# Nanobody replacements at the CbpM interface

The target is CbpM, a chaperone modulatory protein from Gammaproteobacteria. The site combines an N-terminal stretch with helical surfaces that expose both nonpolar and charged side chains.

Target sequence: MTEHYFKLSLTDICVAVRLPEAVFVELVQHDIVRPLGAEPAQWVFDTSMLAIAQRAARLHRDLELDWAAVAIVEKLIEQREQLQSENQLLRQQLDRFLDESRNF

Starting nanobody: QVQLVETGGGLVQAGGSLRLSCAASGNISNIVVNGWFRQAPGKQRELVAAIFLSGSLNYADSVKGRFTISRDNTKGSVYLQMNSLKPEDTAVYYCAANSINVDDRAYDYWGRGTQVTVSS

This is the structural model for those sequences.
Amino acid sequence: MTEHYFKLSLTDICVAVRLPEAVFVELVQHDIVRPLGAEPAQWVFDTSMLAIAQRAARLHRDLELDWAAVAIVEKLIEQREQLQSENQLLRQQLDRFLDESRNF
Amino acid sequence: QVQLVETGGGLVQAGGSLRLSCAASGNISNIVVNGWFRQAPGKQRELVAAIFLSGSLNYADSVKGRFTISRDNTKGSVYLQMNSLKPEDTAVYYCAANSINVDDRAYDYWGRGTQVTVSS
């Protein structure tokens, strides 16, 4: 599935989420999104970054958080999601083990 | 929810043309990119062409100058005009879309695919 990703330029992603390019520069500078490429004209985003960018902008706007605070919140959300994914994987492995345990 | 349905595939001789159509239904207002992917037997699925909400177009190097993607924004339909077809263009072609919804989630949508076979 990795080769199924659409690749977006800075202009493409800004139009998609309706944000100014200056906001996206802030998102990259604060490590909220991490495009490939060294400079803004070379940046390549993928579609997984659309949702992150839209949420970050809402946190900034609606909660009046500066970008440094938004970055902390986004990191905490990412960590929570990773823990939830790991929990689901562990439950699936337990269920498969119980299904495979037909003795006893 | 977005549903994508491809039409227009078939058998064609090398050098010929086909036009693929992708009809979209459901909540299509949040789609931010449409595209076509293809998968030949034994190969990985690859991007063929994309059209972005910005109006930008992207093509695989192997199809540049031969294929043209377009979109009817009124109907939400997406088209792939394939000219100068070659046997290596033989594949299942998939219509795809990505959306960004108000719940701050991005969604990928795929059609079932349509077979394109180019005979020599």

Numbering is sequential along each chain, with no antibody scheme applied. All structures and binding effects here come from computation, not measurement. Each step replaces nanobody residues in the template, meaning the best design so far.

## Step 1: F52L, N98Q, D104V, D108E

This combination is predicted to impair binding, and the template stays. No reliable pose emerges, so the new contacts are unknown. Among the groups removed are the Phe52 ring, which lies against target Lys7, Leu8 and Asp12, and the Asp104 carboxylate, which pairs with target Arg58.

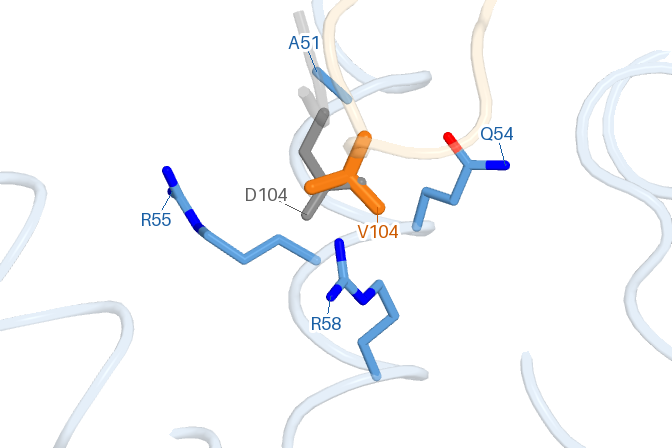
D104V beside target Gln54, Arg55 and Arg58, with the old side chain gray, the new one orange and target residues blue. Only one of the repeated predictions is pictured each time, with dashes for its possible hydrogen bonds; the text follows the consensus of the predictions, so the two can differ.

## Step 2: I100L

Predicted affinity is higher, and Leu100 enters the template. This CDR3 residue keeps isoleucine's contacts with target Leu50, Ala51 and Gln54 and also reaches Val17. Leucine branches farther from the backbone, which may suit this largely nonpolar patch.

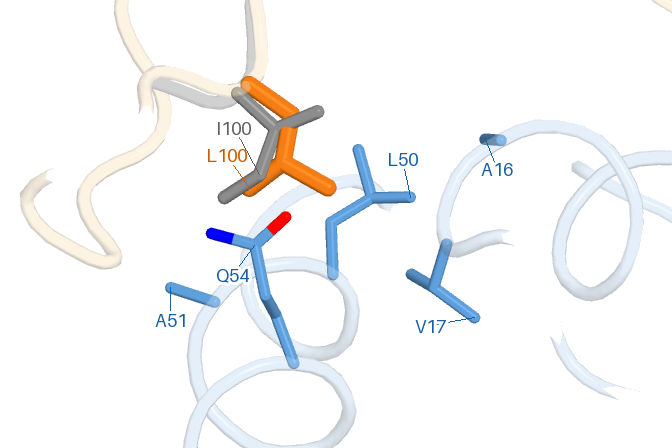
I100L among target Val17, Leu50, Ala51 and Gln54.

## Step 3: V33I, N98V, V102P, A106V

The modelled interface improves, and all four replacements carry forward. In CDR1, Ile33 adds target Leu8 to its contact with Phe6. In CDR3, Val98 leaves target Thr47 but stays on Phe6, Val106 settles against target Leu50 and Ala51, and Pro102 remains peripheral. Nanobody Phe52 also trades target Lys7 and Leu8 for Phe6.

Better hydrophobic packing is a plausible cause, though no single replacement can take the credit.

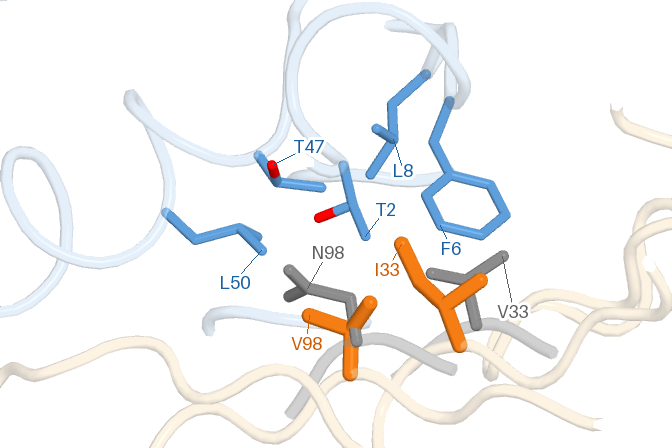
N98V and V33I near target Phe6, Leu8 and Thr47.

## Step 4: L100I

Going back to isoleucine is predicted to be harmless, with no clear gain, so Leu100 stays. The contact with target Val17 disappears while those with Leu50, Ala51 and Gln54 persist. Leucine's earlier advantage may therefore depend on the surrounding residues.

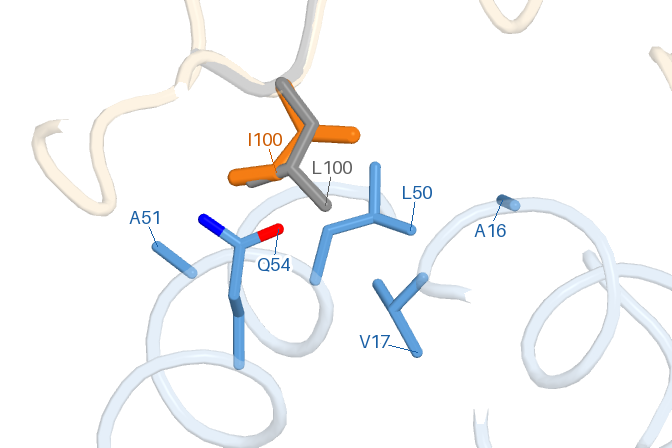
L100I beside target Val17, Leu50, Ala51 and Gln54.

## Step 5: L100K

Lysine is inferior by the score and is dropped. It touches target Ala16 and Val17 and hydrogen-bonds to Gln54, but loses Leu50 and Ala51. The new bond probably cannot repay the cost of putting a charge where a branched hydrocarbon fits.

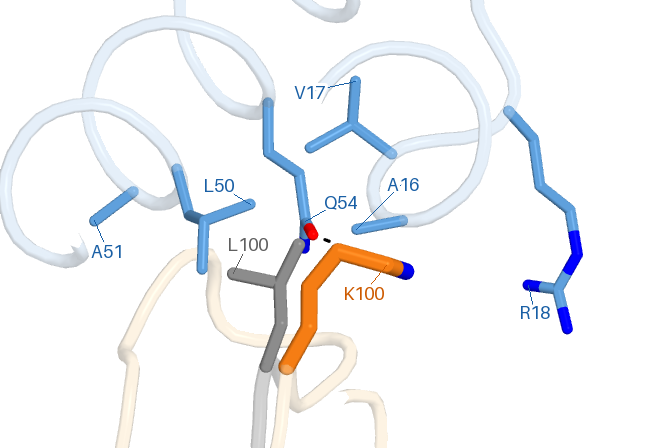
L100K with target Ala16, Val17, Leu50, Ala51 and Gln54.

## Step 6: S29F, L57I, N101D, R105K

Predicted affinity is about the same, and the template stands. Positions 29 and 57 have no lasting target contact, and Lys105, like arginine, only brushes target Ala51. Asp101 keeps the hydrogen bond to target Gln54, which uses the nanobody backbone and so needs no particular side chain.

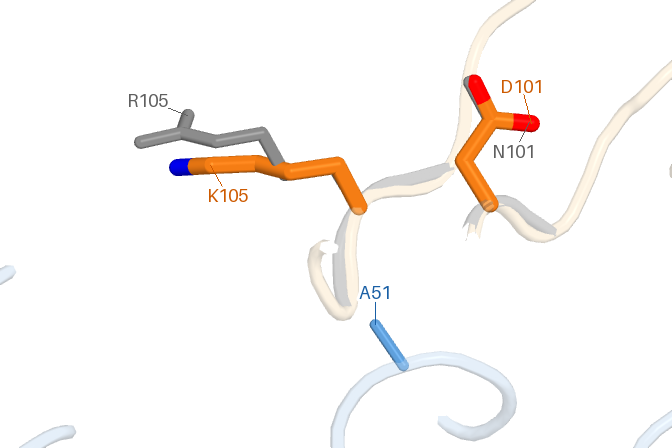
N101D and R105K near target Ala51.

## Step 7: F52L, L53K, S56L, P102Q

The modelled interface deteriorates sharply, and the set is discarded. In CDR2, Leu52 leaves target Phe6 to lie on Asp12 and Val15, while Lys53 loses leucine's hold on Val15. Leu56 touches target Asp12 but has no hydroxyl to bond with it, and the unchanged nanobody Ser54 loses its Asp12 bond too. Gln102 stays at the margin.

Depriving a carboxylate of its hydrogen-bond partners is a likely part of the cost.

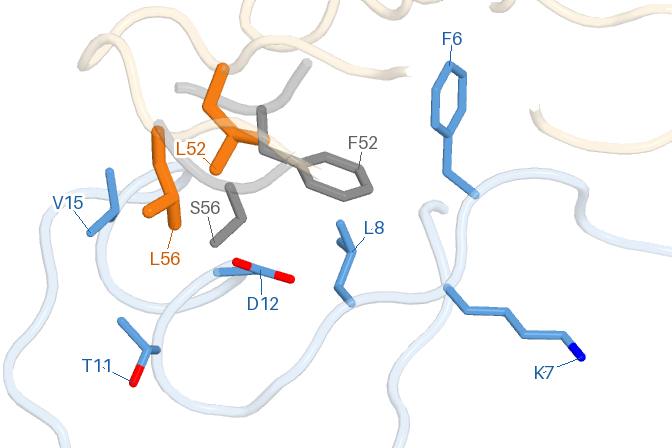
F52L and S56L around target Phe6, Asp12 and Val15.

## Step 8: I33V, L100I, D104R, R105Y

Predicted affinity is much lower, so nothing carries forward. Arg104 puts a positive charge beside target Arg58, where aspartate forms a salt bridge, and the hydrogen bonds from positions 101 and 104 to target Gln54 vanish. Val33 loses target Leu8, Ile100 loses Val17 and Ala51, and Tyr105 finds no steady partner.

Since L100I alone is neutral, the charge reversal is a natural suspect, though it is not isolated.

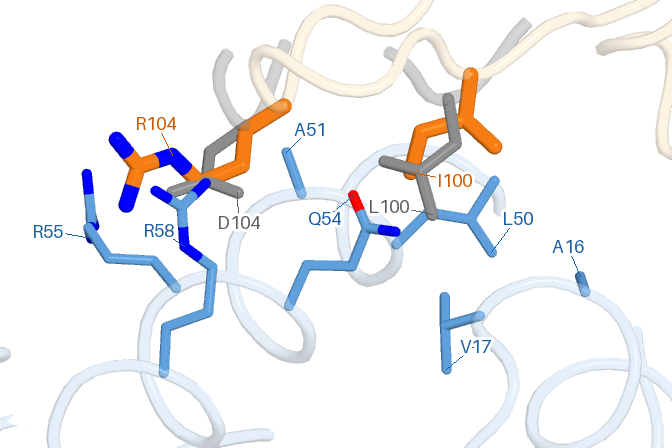
L100I and D104R near target Leu50, Gln54, Arg55 and Arg58.

## Step 9: N30G

This CDR1 replacement is predicted to be harmless but offers no advantage, and Asn30 stays. Neither residue holds a contact with the target, which probably explains the tolerance.

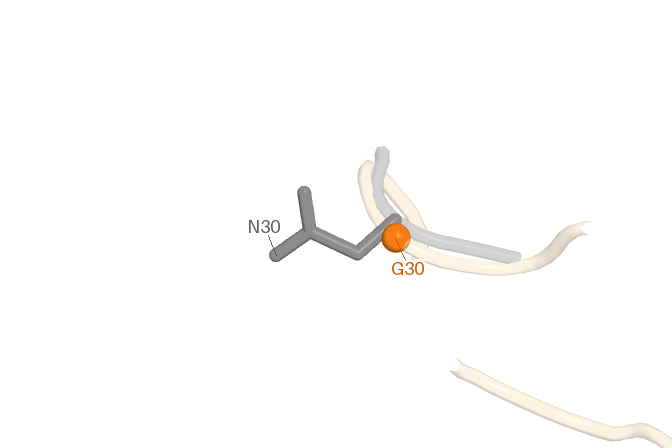
N30G, with no target residue close enough to draw.

## Step 10: V32F, S56K, D104M, D108S

Together these are predicted to be very harmful, and the template is kept. The complex cannot be modelled with confidence, so only the starting contacts are known. Val32 sits on target Ala16, Ser56 bonds to target Asp12, Asp104 to target Gln54 and Arg58, and Asp108 to target Thr2. Which disruption matters most is unclear.

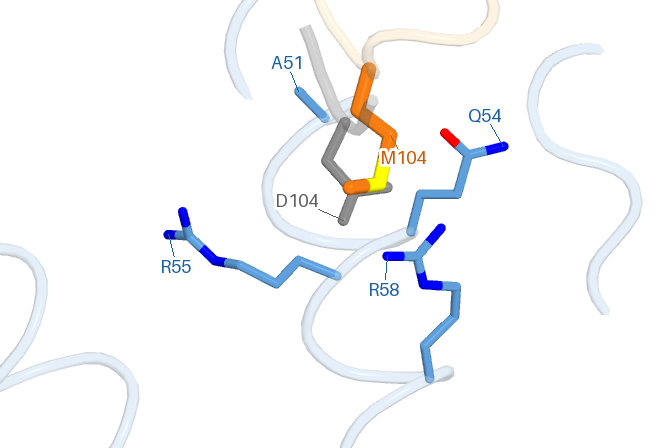
D104M beside target Gln54, Arg55 and Arg58.

## Step 11: S54M

Methionine is predicted to impair binding, so Ser54 remains. Both side chains touch target Val15, but only serine can donate a hydrogen bond to target Asp12. Nanobody Phe52 also slips off target Phe6. As a lone replacement, this supports a need for the small hydroxyl here.

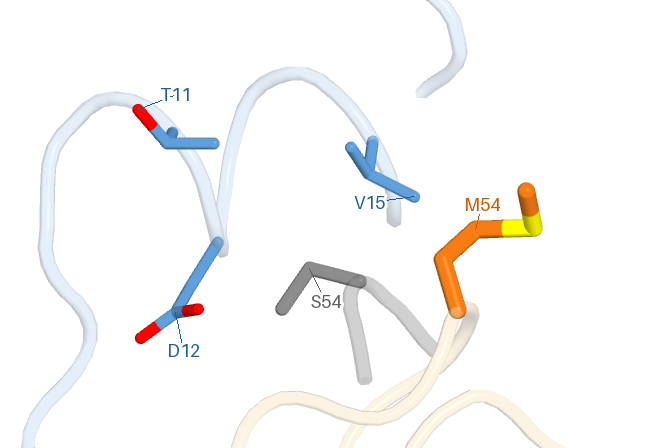
S54M beside target Thr11, Asp12 and Val15.

## Step 12: L53V

Valine is about level by the score, and the template keeps leucine. Val53 still covers target Val15 and adds Ala16, so either aliphatic residue seems adequate. Nanobody Phe52 leaves target Phe6 here too, suggesting that this shift alone does not explain the previous result.

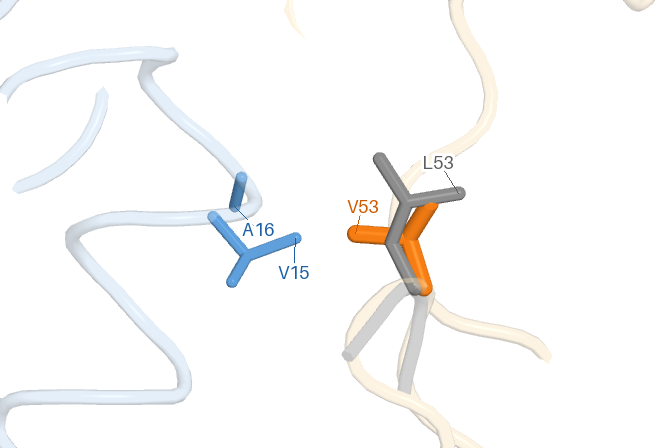
L53V against target Val15 and Ala16.

## Step 13: S29F, N58D, S99R, R105K

The modelled interface neither improves nor deteriorates appreciably, and the template is unchanged. Positions 29, 58 and 99 stay clear of the target, while Lys105 just grazes target Ala51. Even new charges appear tolerable away from the contact surface.

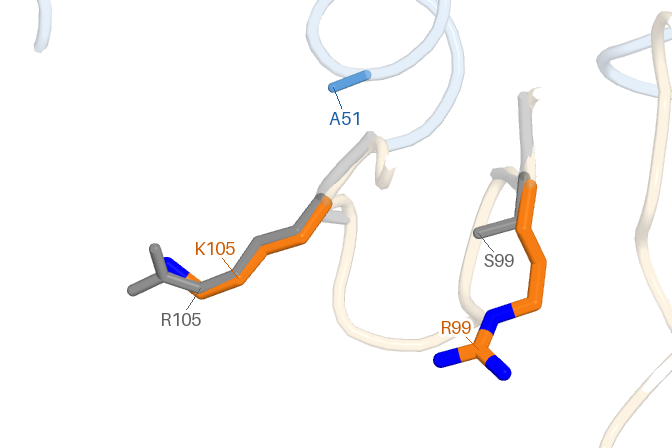
R105K and S99R near target Ala51.

## Step 14: V32Y, N101Q, V106M, D108Q

This design is far inferior by the score and is set aside. Tyr32 extends from target Ala16 to Leu50, while Met106 trades target Leu50 for Thr47. Gln101 and Gln108 preserve the hydrogen bonds to target Gln54 and Thr2, respectively.

Elsewhere, nanobody Ile33 loses target Leu8 and Leu100 loses target Val17. The bulkier residues may crowd the existing packing, but the contacts do not fully explain so large a drop.

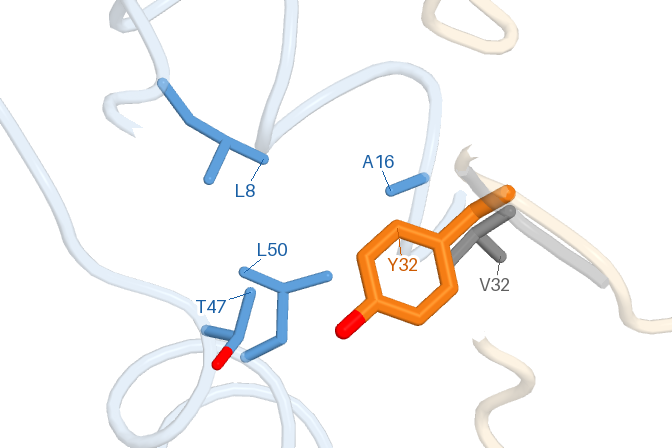
V32Y near target Leu8, Ala16, Thr47 and Leu50.

## Step 15: L100T

With threonine, predicted affinity is lower, and Leu100 stays. Thr100 touches only target Gln54, leaving Val17, Leu50 and Ala51, and nanobody Asp104 loses its hydrogen bond to that glutamine. Threonine seems too short and polar to cover the patch as leucine or isoleucine can.

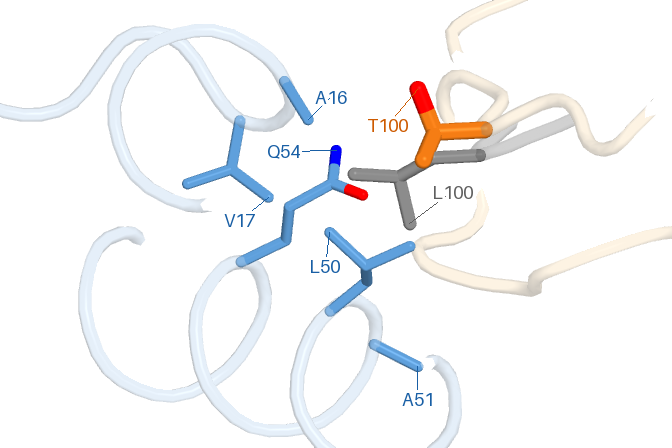
L100T with target Val17, Leu50, Ala51 and Gln54.

## Step 16: F52P, L57I, S99D, D103R

These replacements are predicted to be harmful and are not adopted. Pro52 still touches target Asp12 but misses Phe6, while nanobody Ile33 and Leu53 lose target Leu8 and Val15, respectively. The other replaced positions make no stable contact. That points tentatively to proline, which removes the aromatic ring and may distort CDR2.

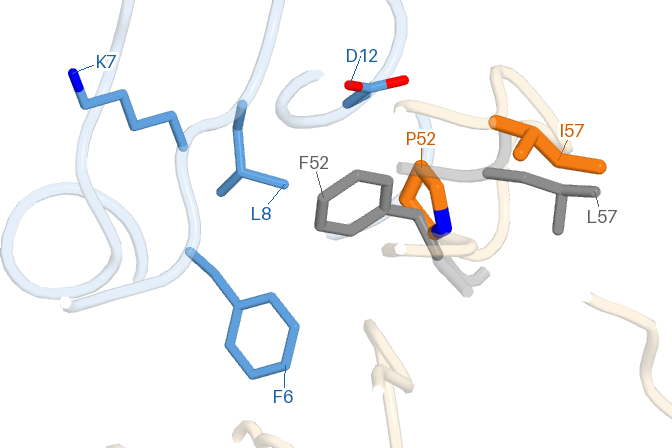
F52P and L57I near target Phe6, Leu8 and Asp12.

## Step 17: S29F, N101D, R105K, Y107H

Predicted affinity barely moves, and the template holds. Phe29 and His107 do not engage the target, Lys105 skims target Ala51, and Asp101 retains its backbone bond to target Gln54. These side chains appear to contribute little to the interface.

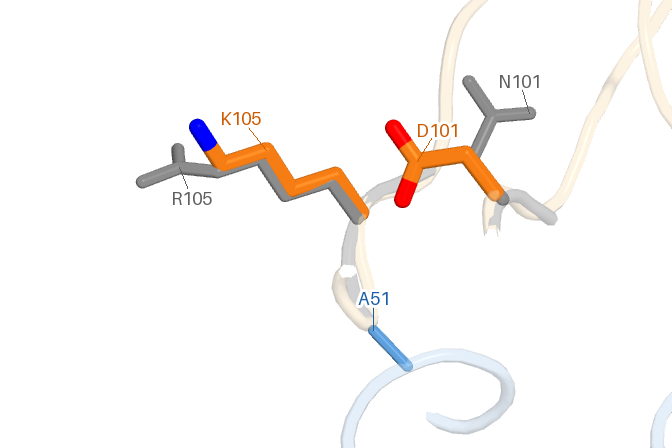
N101D and R105K with target Ala51.

## The resulting design

The best design is the template from step 3, carrying V33I, N98V, I100L, V102P and A106V. It is far superior to the start by the score, and its interface is modelled with confidence.

Final nanobody: QVQLVETGGGLVQAGGSLRLSCAASGNISNIVINGWFRQAPGKQRELVAAIFLSGSLNYADSVKGRFTISRDNTKGSVYLQMNSLKPEDTAVYYCAAVSLNPDDRVYDYWGRGTQVTVSS

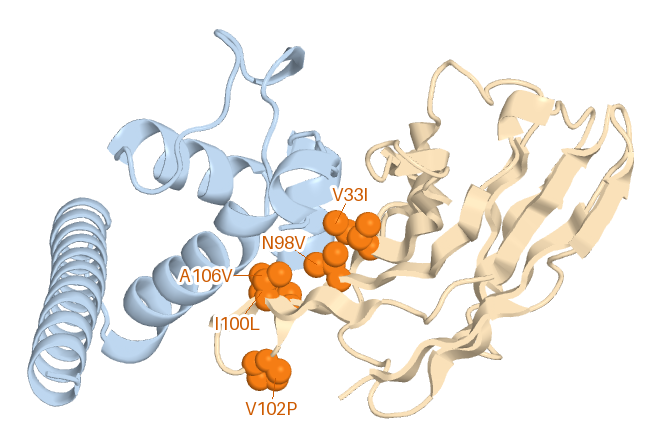
The whole final complex, with the target pale blue, the nanobody pale orange and side chains that differ from the start as orange spheres.

## What CbpM wants from a binder

The predictions favor nonpolar cover on two patches. Target Phe6 is surrounded by nanobody Ile33, Phe37, Leu47, Ala50, Phe52 and Val98. The patch around target Leu50 and Ala51 takes Val106 and a branched hydrophobic residue at 100, either leucine or isoleucine. Nearby, target Val15 accepts leucine or valine at 53.

They also favor matched polar partners: Ser54 and Ser56 for target Asp12, Asp104 for target Gln54 and Arg58, and the backbone of 101 for Gln54. Of these, only Ser54 is tested alone.

The clearest things to avoid are lysine or threonine at 100 and methionine at 54. Combined replacements also argue, less directly, against an aromatic residue at 32, a positive charge at 104, and removing Phe52, Ser56 or Asp108. Positions 29, 30, 57, 58, 99, 105 and 107 look tolerant of change, without any predicted gain.